Scientist: The target is a YbjN domain-containing protein from Eubacteriales, or possibly one domain of it. Its sequence is: MFNIDSSIFMSKLTKFGIHAVPDNRKMKDNVCSFFFPKLYDELPDLIMNCVCDGNTDSILFALSVPITRTADIQIIQKLCCNLNAIGAMHTKIQDNLFASTALIDLSTVNYSSDTEASTYAASAVLKILVEFERNYAAAYQYATTGNIDYLR

The starting design is a 94-residue minibinder: MLERLERDADFLERFVEKVKKDPEFTPEEKKPAWVAVVVNAERIQFEAKKLREAIRSSGVSEEKKKELESRIEKLKKRSKKIEAKAERLIKELN

The two are predicted to dock like this:
Amino acid sequence: MFNIDSSIFMSKLTKFGIHAVPDNRKMKDNVCSFFFPKLYDELPDLIMNCVCDGNTDSILFALSVPITRTADIQIIQKLCCNLNAIGAMHTKIQDNLFASTALIDLSTVNYSSDTEASTYAASAVLKILVEFERNYAAAYQYATTGNIDYLR
Amino acid sequence: MLERLERDADFLERFVEKVKKDPEFTPEEKKPAWVAVVVNAERIQFEAKKLREAIRSSGVSEEKKKELESRIEKLKKRSKKIEAKAERLIKELN
Repeated sequence: MFNIDSSIFMSKLTKFGIHAVPDNRKMKDNVCSFFFPKLYDELPDLIMNCVCDGNTDSILFALSVPITRTADIQIIQKLCCNLNAIGAMHTKIQDNLFASTALIDLSTVNYSSDTEASTYAASAVLKILVEFERNYAAAYQYATTGNIDYLR
Repeated sequence: MLERLERDADFLERFVEKVKKDPEFTPEEKKPAWVAVVVNAERIQFEAKKLREAIRSSGVSEEKKKELESRIEKLKKRSKKIEAKAERLIKELN
């Protein structure tokens, strides 16, 4: 069993201009949590939780935002369907939240060290962040503002 | 694959218990965690449906199809229970 070393994880992401901030209160019991501040002005911080307990080593990456009253719910529903057909994250409307998650399975790779595991985790998270920018950010900006211009 | 989805369900169950028992998770921090569990449990159900369709059109033996479909049905029921549990946890915070 290998753990994600927070210093190595953060260092790998910083090389790509991504500044993950650890939640030190939750860096125990095979759990590490990070948030990604200020990626988008209109959005809350993206949150990551990693649990490494041998049999279920995974990263749960998540974001949710309230849907503003001015957003057209039918457009939001279509955005969920389109994103779920093409994207790496699953998106759902839950209790008036536009919510997306990815679950990255770390258990299928034979790591030789915590450094290798941390590097793999950083690479997997980076792919999610690139995907978010490409496919999700506009949808989230519409959900929070109701401004259709984000969708074109 | 089915095995990955089964491991995902294992993860969600363990994650819920870890967050419930962790005094460092405030109610404000628990709610996003519970929402993430709900959304991921739906993903498992969505992927399980797609996998069942793929298996029905595959060239594997009827014995193997029956085995895989039984596991898929169990996985779907399990994921619905995880989703329902997380939904109750969200309501308890509201």

Where does it sit?

Colleague: Mainly on the target's strands, where Leu60 and Leu103 offer hydrophobic surface, with charged loops around them. The binder uses its first helix, which includes positions 4 to 21, a loop including 22 to 25, and its second helix, including 29 to 46. Nothing here comes from an assay, as all structures and effects on binding are a model's predictions.

Scientist: Take the binder variant Asp10Glu/Lys31His/Glu42Asp. Asp10 grazes the target's Thr56, Lys31 has no steady partner, and Glu42 hydrogen-bonds to the target's His90 and forms a salt bridge with its Lys92. What happens?

Colleague: It is predicted to bind better and becomes the best design so far. Asp42 keeps the hydrogen bond and packing without the salt bridge, His31 brushes the target's Leu97, and Glu10 is free. Binder Arg4 gains a hydrogen bond to the target's Leu103 backbone, while Arg7 loses one. No single substitution can take the credit.

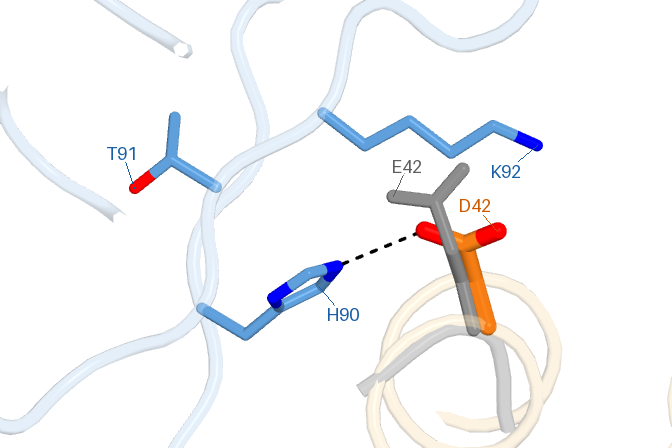
Glu42Asp beside the target's His90 and Lys92, with the old side chain gray, the new one orange and target residues blue. Throughout, dashed lines are the polar contacts of just the one model drawn; the text goes by what most predictions agree on, which may be fewer bonds.

Scientist: From there, Phe15Leu/Asp42Glu? Phe15 lies against the target's Val51 and Leu60, and Asp42 against its His90 and Lys92.

Colleague: That comes out far behind in the prediction. Glu42 restores the salt bridge, but Leu15 hardly reaches the target's Leu60. Leucine may be too small to replace the ring on this hydrophobic patch.

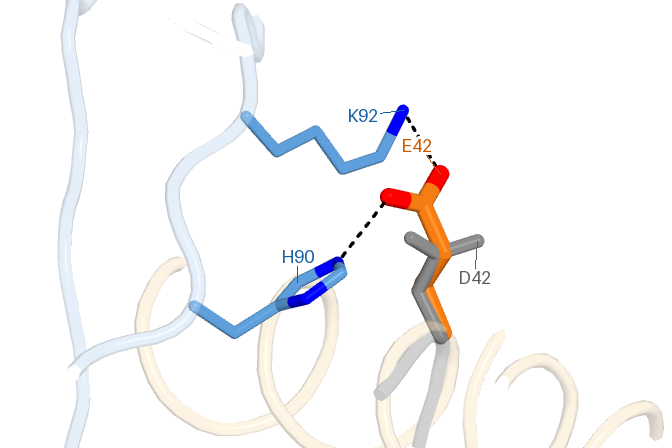
Asp42Glu with the target's His90 and Lys92.

Scientist: And Phe15Leu/Glu24His, pairing that substitution with one in the loop, where Glu24 rests on the target's Arg25?

Colleague: It is inferior by the score. Leu15 keeps only the target's Val51, and His24 skims its Lys28 and Asp29. Both lost packing and lost charge near the arginine could contribute.

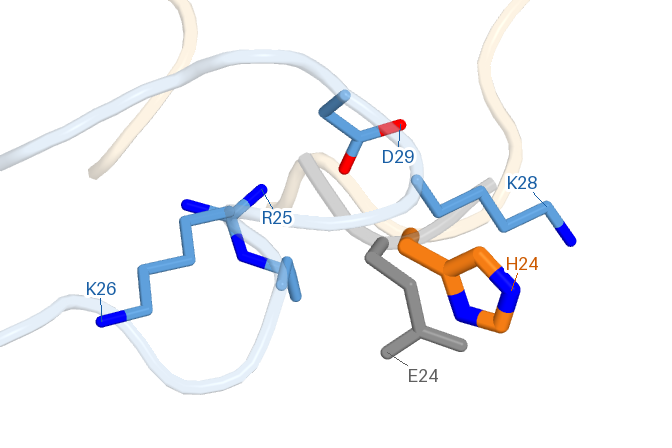
Glu24His near the target's Arg25, Lys26, Lys28 and Asp29.

Scientist: What about Arg14Val/Phe15Ile/Ala36Glu? Besides Phe15's packing, Arg14 grazes the target's Thr56, and Ala36 lightly meets its Leu60, Ala62 and Thr101.

Colleague: It is predicted to bind far worse, and no reliable pose emerges. Contacts cannot explain that, though putting a charge against a largely nonpolar surface is plausibly costly.

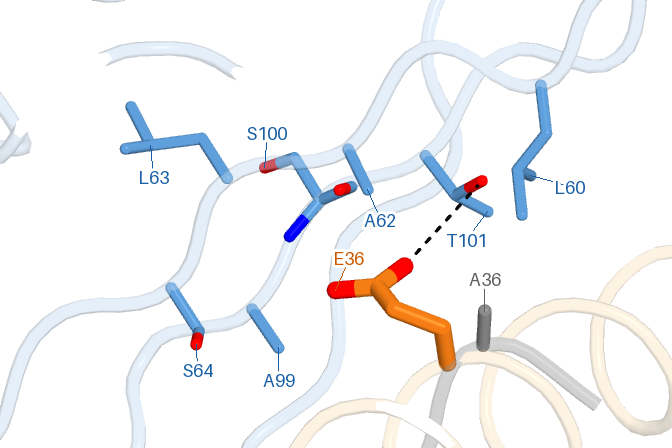
Ala36Glu facing the target's Leu60, Ala62 and Thr101.

Scientist: Then Asp22Ser/Glu29Gln/Ala36Phe? Asp22 has no steady partner, Glu29 forms salt bridges with the target's Arg25 and Lys26, and Ala36 has those light contacts.

Colleague: This is predicted to diminish binding greatly. Ser22 stays free, and neutral Gln29 only skims the target's Lys26. Phe36 does pack on its Leu60, Ala62 and Thr101, but the ring may crowd the interface, and the lost salt bridges are another suspect.

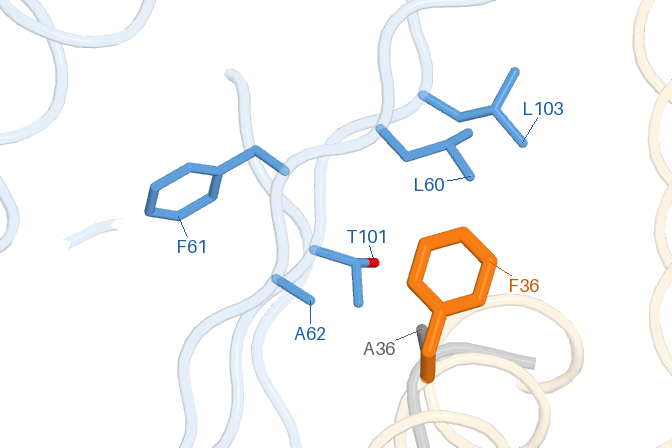
Ala36Phe among the target's Leu60, Ala62, Thr101 and Leu103.

Scientist: How does Arg14Lys/Lys21Gln/Val38Phe fare? Arg14 is just within reach of the target's Thr56, Lys21 is free, and Val38 sits on the target's Gln94.

Colleague: It falls behind in the prediction. Lys14 and Gln21 have no steady partners. Phe38 adds the target's Lys92, but binder Val35 comes off its Leu97, so extra bulk may disturb neighboring packing.

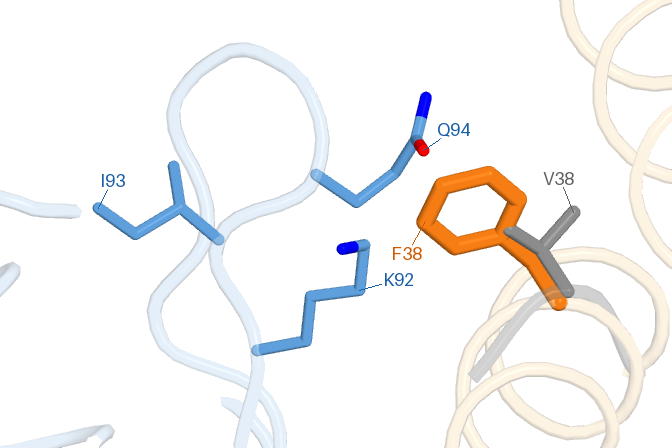
Val38Phe beside the target's Lys92 and Gln94.

Scientist: Consider Arg7Thr/Glu24Trp. Arg7 forms a salt bridge with the target's Asp105, and Glu24 leans on its Arg25.

Colleague: By the score, that is far inferior. Trp24 packs on the target's Lys28 and makes a backbone hydrogen bond to its Lys26, but Thr7 reaches nothing. The short, neutral threonine cannot replace the salt bridge, which probably matters.

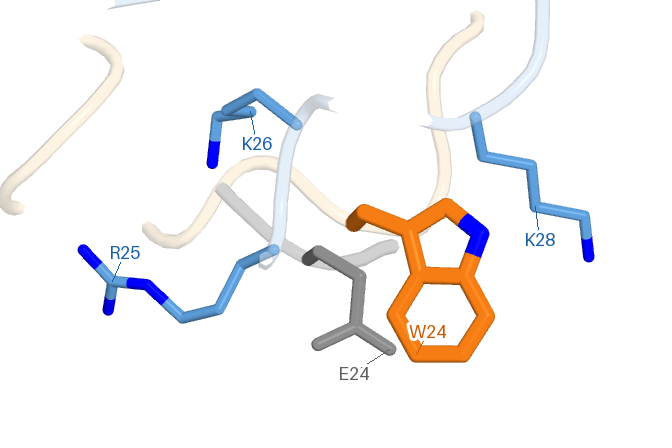
Glu24Trp near the target's Arg25, Lys26 and Lys28.

Scientist: And Asp8Glu/Glu24Leu/Ala36Met? Asp8 packs on the target's Leu103, Glu24 on its Arg25, and Ala36 is close to its Leu60, Ala62 and Thr101.

Colleague: It is predicted to bind much worse, with no trustworthy pose to interpret. Charged, aromatic and flexible replacements for Ala36 all appear in large setbacks, which suggests limited room, though each comes with other substitutions.

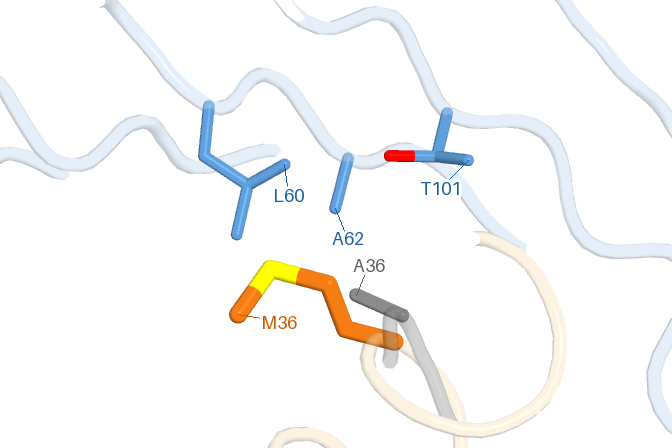
Ala36Met opposite the target's Leu60, Ala62 and Thr101.

Scientist: What of Phe11Tyr/Asp42Asn? Phe11 covers the target's Thr56, Ser58, Leu60 and Leu103, while Asp42 engages its His90 and Lys92.

Colleague: The pair is predicted to diminish binding. Asn42 keeps those contacts, and Tyr11 adds the target's Asp53, which loses its salt bridge to binder Lys18. The added hydroxyl may fit poorly, or the negative charge near the target's Lys92 may be missed.

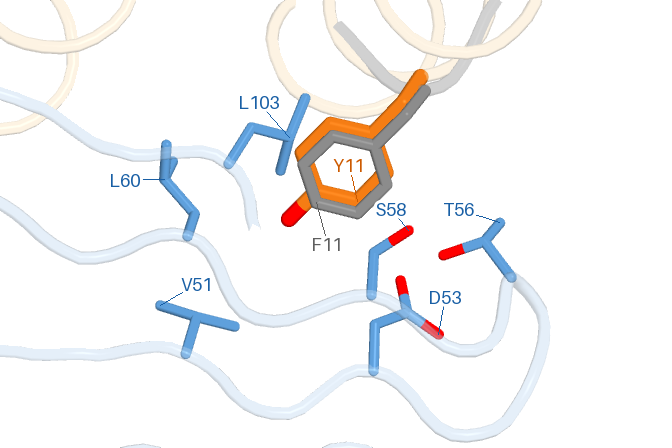
Phe11Tyr with the target's Asp53, Thr56, Ser58, Leu60 and Leu103.

Scientist: Suppose Arg7Ala/Asp8Tyr, where the old residues meet the target's Asp105 and Leu103, respectively?

Colleague: It ends up far behind in the prediction, and the binder adopts a different pose. Tyr8 hydrogen-bonds to the target's Leu103 backbone, while Ala7 has no partner. Arg7's salt bridge may help position the first helix.

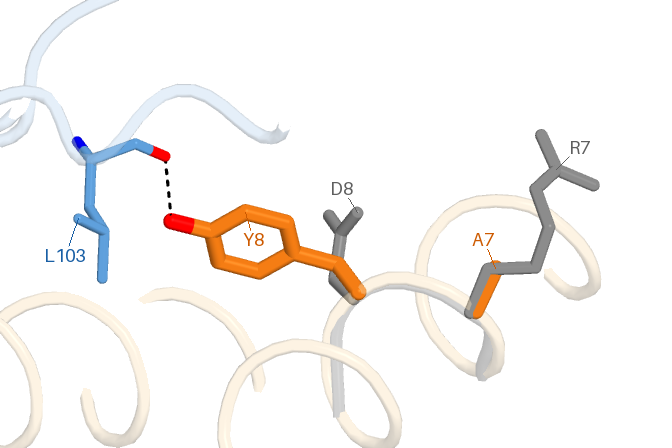
Arg7Ala/Asp8Tyr near the target's Leu103, with the old binder laid onto the new pose.

Scientist: How about Pro23Trp/Glu24Asp/Val35Arg? Pro23 is free, Glu24 contacts the target's Arg25, and Val35 packs on its Gln94 and Leu97.

Colleague: It is much inferior by the score. Trp23 reaches the target's Val31 and Val51, and Arg35 adds packing on its Ala99 and a salt bridge to its Asp95. Shorter Asp24 only grazes the target's Arg25, and binder Lys18 loses its salt bridge. The contacts don't explain so large a drop.

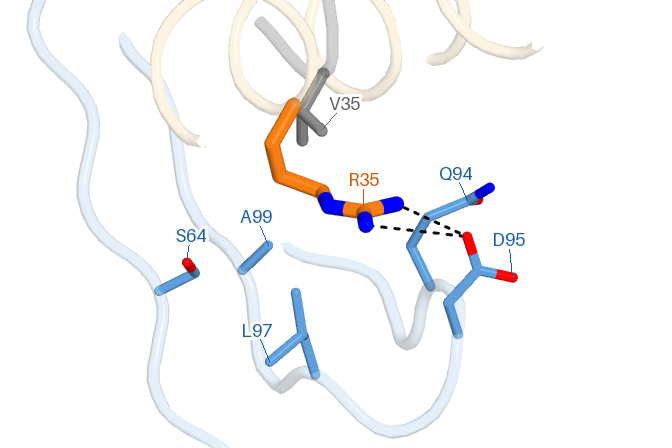
Val35Arg beside the target's Gln94, Asp95, Leu97 and Ala99.

Scientist: And Arg14Ile/Arg43Ser? Arg14 brushes the target's Thr56, and Arg43 lies on its His90.

Colleague: That is predicted to bind far worse. Ile14 and Ser43 both pack on those same partners, but binder Arg4 loses its hydrogen bond and Lys18 its salt bridge. Removing the positive charges may unsettle the interface indirectly.

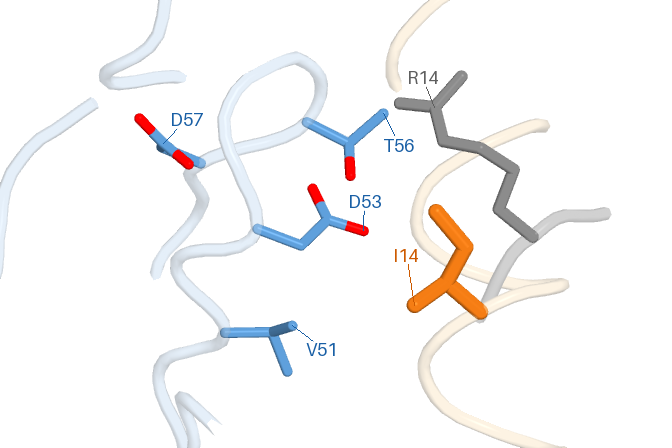
Arg14Ile near the target's Val51, Asp53 and Thr56.

Scientist: What does Lys18Tyr/Asn40Asp do? Lys18 has that salt bridge with the target's Asp53, and Asn40 hydrogen-bonds to its Thr101.

Colleague: It is predicted to boost binding and becomes the best design so far. Tyr18 packs on the target's Val31. Asp40 keeps the hydrogen bond and also touches the target's Leu103, while binder Val39 gains its Ala99 and Ser100. Closer packing may outweigh the salt bridge, so that bridge's loss is a doubtful explanation for earlier setbacks.

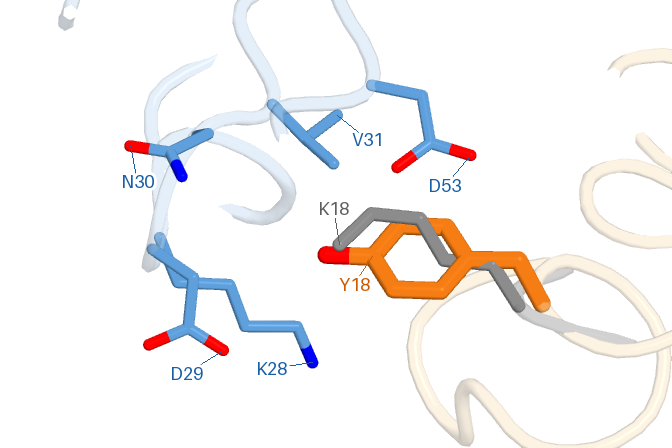
Lys18Tyr with the target's Val31 and Asp53.

Scientist: On that design, Phe15Leu/Asp40Gln? Phe15 rests on the target's Leu60, and Asp40 on its Thr101 and Leu103.

Colleague: The prediction puts it far behind. Gln40 adds a hydrogen bond to the target's Thr101 backbone, but Leu15 makes only glancing contacts and binder Val39 loses its recent gains. The longer glutamine may displace the helix, and Phe15Leu remains a recurring suspect.

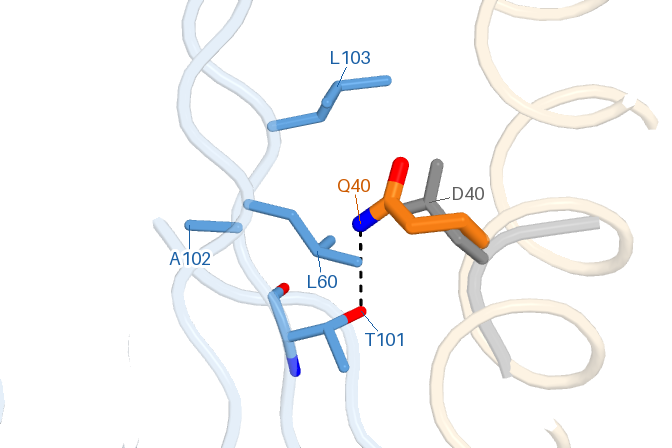
Asp40Gln beside the target's Thr101 and Leu103.

Scientist: And Phe25Tyr/Pro32Arg? Phe25 packs on the target's Lys26, while Pro32 has no steady partner.

Colleague: This is superior by the score, making it the best design so far. Tyr25 keeps the contact, and Arg32 reaches the target's Ile47. Arginine's long hydrocarbon stem can pack, and replacing proline may steady the helix, but the two substitutions aren't separated.

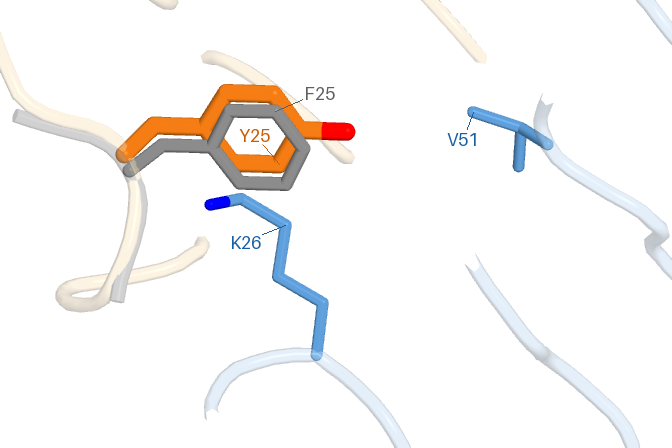
Phe25Tyr near the target's Lys26 and Val51.

Scientist: From that design, Arg4Lys/Phe11Met? Arg4 hydrogen-bonds to the target's Leu103 backbone and packs on its Asp105. Phe11 covers its Asp53, Ser58, Leu60 and Leu103.

Colleague: It is predicted to bind worse. Lys4 loses the hydrogen bond, and Met11 contacts the target's Thr56, Ser58 and Leu103 but leaves Leu60. Arginine's branched tip and phenylalanine's flat ring probably fit more closely.

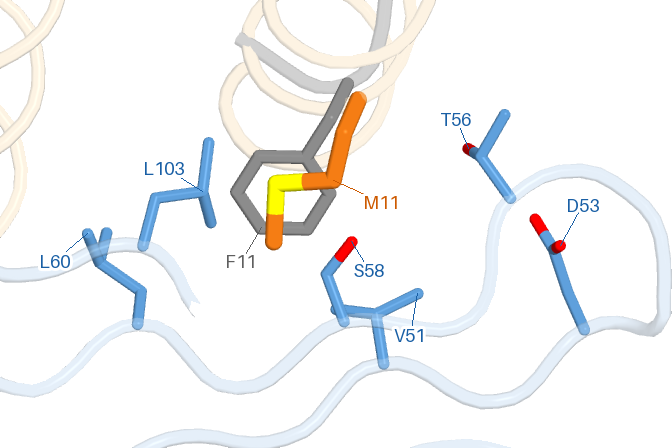
Phe11Met with the target's Thr56, Ser58, Leu60 and Leu103.

Scientist: What about Asp8Gln/Val38Lys/Phe46Glu? Asp8 packs on the target's Leu103, close to its like-charged Asp105. Val38 sits on its Lys92 and Gln94, and Phe46 on its His90.

Colleague: It comes out behind in the prediction. Gln8 keeps its packing without the repulsion, Lys38 trades packing for a salt bridge with the target's Asp95, and Glu46 scarcely meets its His90. The improved charge pairing apparently fails to repay the lost packing.

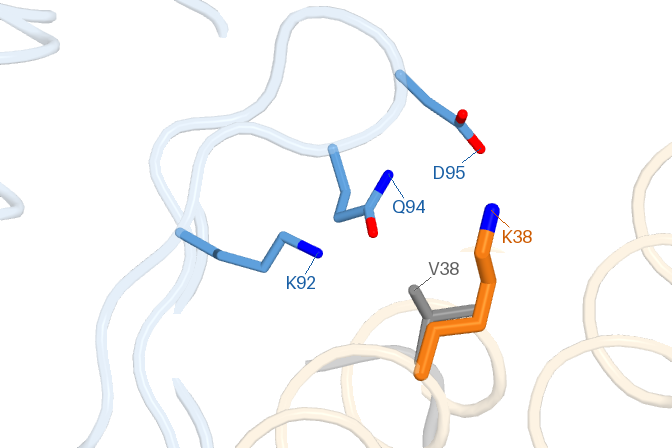
Val38Lys near the target's Lys92, Gln94 and Asp95.

Scientist: And Arg7Tyr/Arg32Met? Arg7 has its salt bridge to the target's Asp105 and a hydrogen bond to its Ser107, and Arg32 lies on its Ile47.

Colleague: That is inferior by the score. Tyr7 only skims the target's Thr56 and Ser107, and Met32 its Ile47. As with threonine and alanine at position 7, the lost salt bridge is a likely contributor.

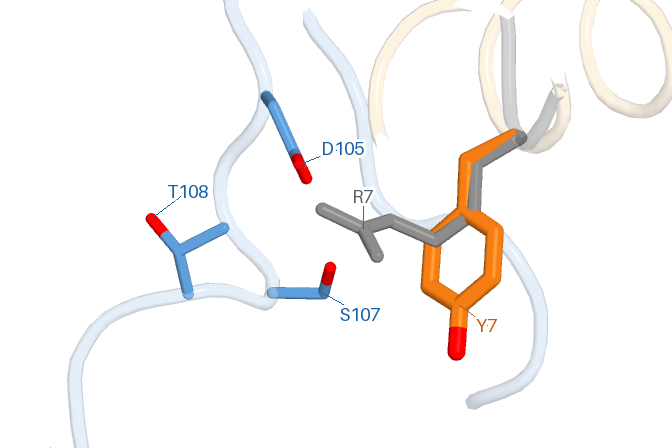
Arg7Tyr beside the target's Asp105, Ser107 and Thr108.

Scientist: Which design is best overall?

Colleague: The one carrying Asp10Glu/Lys18Tyr/Phe25Tyr/Lys31His/Pro32Arg/Asn40Asp/Glu42Asp. It is predicted to bind far better than the start, with a confidently modelled interface. Its sequence is: MLERLERDAEFLERFVEYVKKDPEYTPEEKHRAWVAVVVDADRIQFEAKKLREAIRSSGVSEEKKKELESRIEKLKKRSKKIEAKAERLIKELN

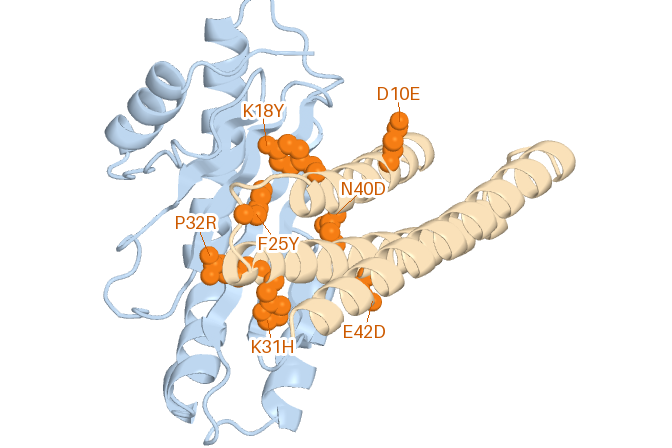
The whole final complex, with the target pale blue, the binder pale orange and side chains that differ from the start as orange spheres.

Scientist: So what does this target want from a binder?

Colleague: Since substitutions come in groups, each preference is an inference. On the binder's first helix, the predictions favor phenylalanines at 11 and 15 over the target's Leu60 patch, tyrosine at 18 against its Val31, and arginines at 4 and 7 for its Leu103 backbone and Asp105. Around the loop, they favor glutamates at 24 and 29 and an aromatic ring at 25, facing the target's Arg25 and Lys26.

On the second helix, they favor a long side chain such as arginine at 32, a small alanine at 36, and compact valines at 35, 38 and 39. Short aspartates at 40 and 42 hydrogen-bond to the target's Thr101 and His90, with binder Arg43 and Phe46 also packing on that histidine.

The predictions argue against enlarging binder position 36, shrinking the rings at 11 and 15, removing Arg7, or assuming that an extra salt bridge or hydrogen bond will compensate for disturbed packing.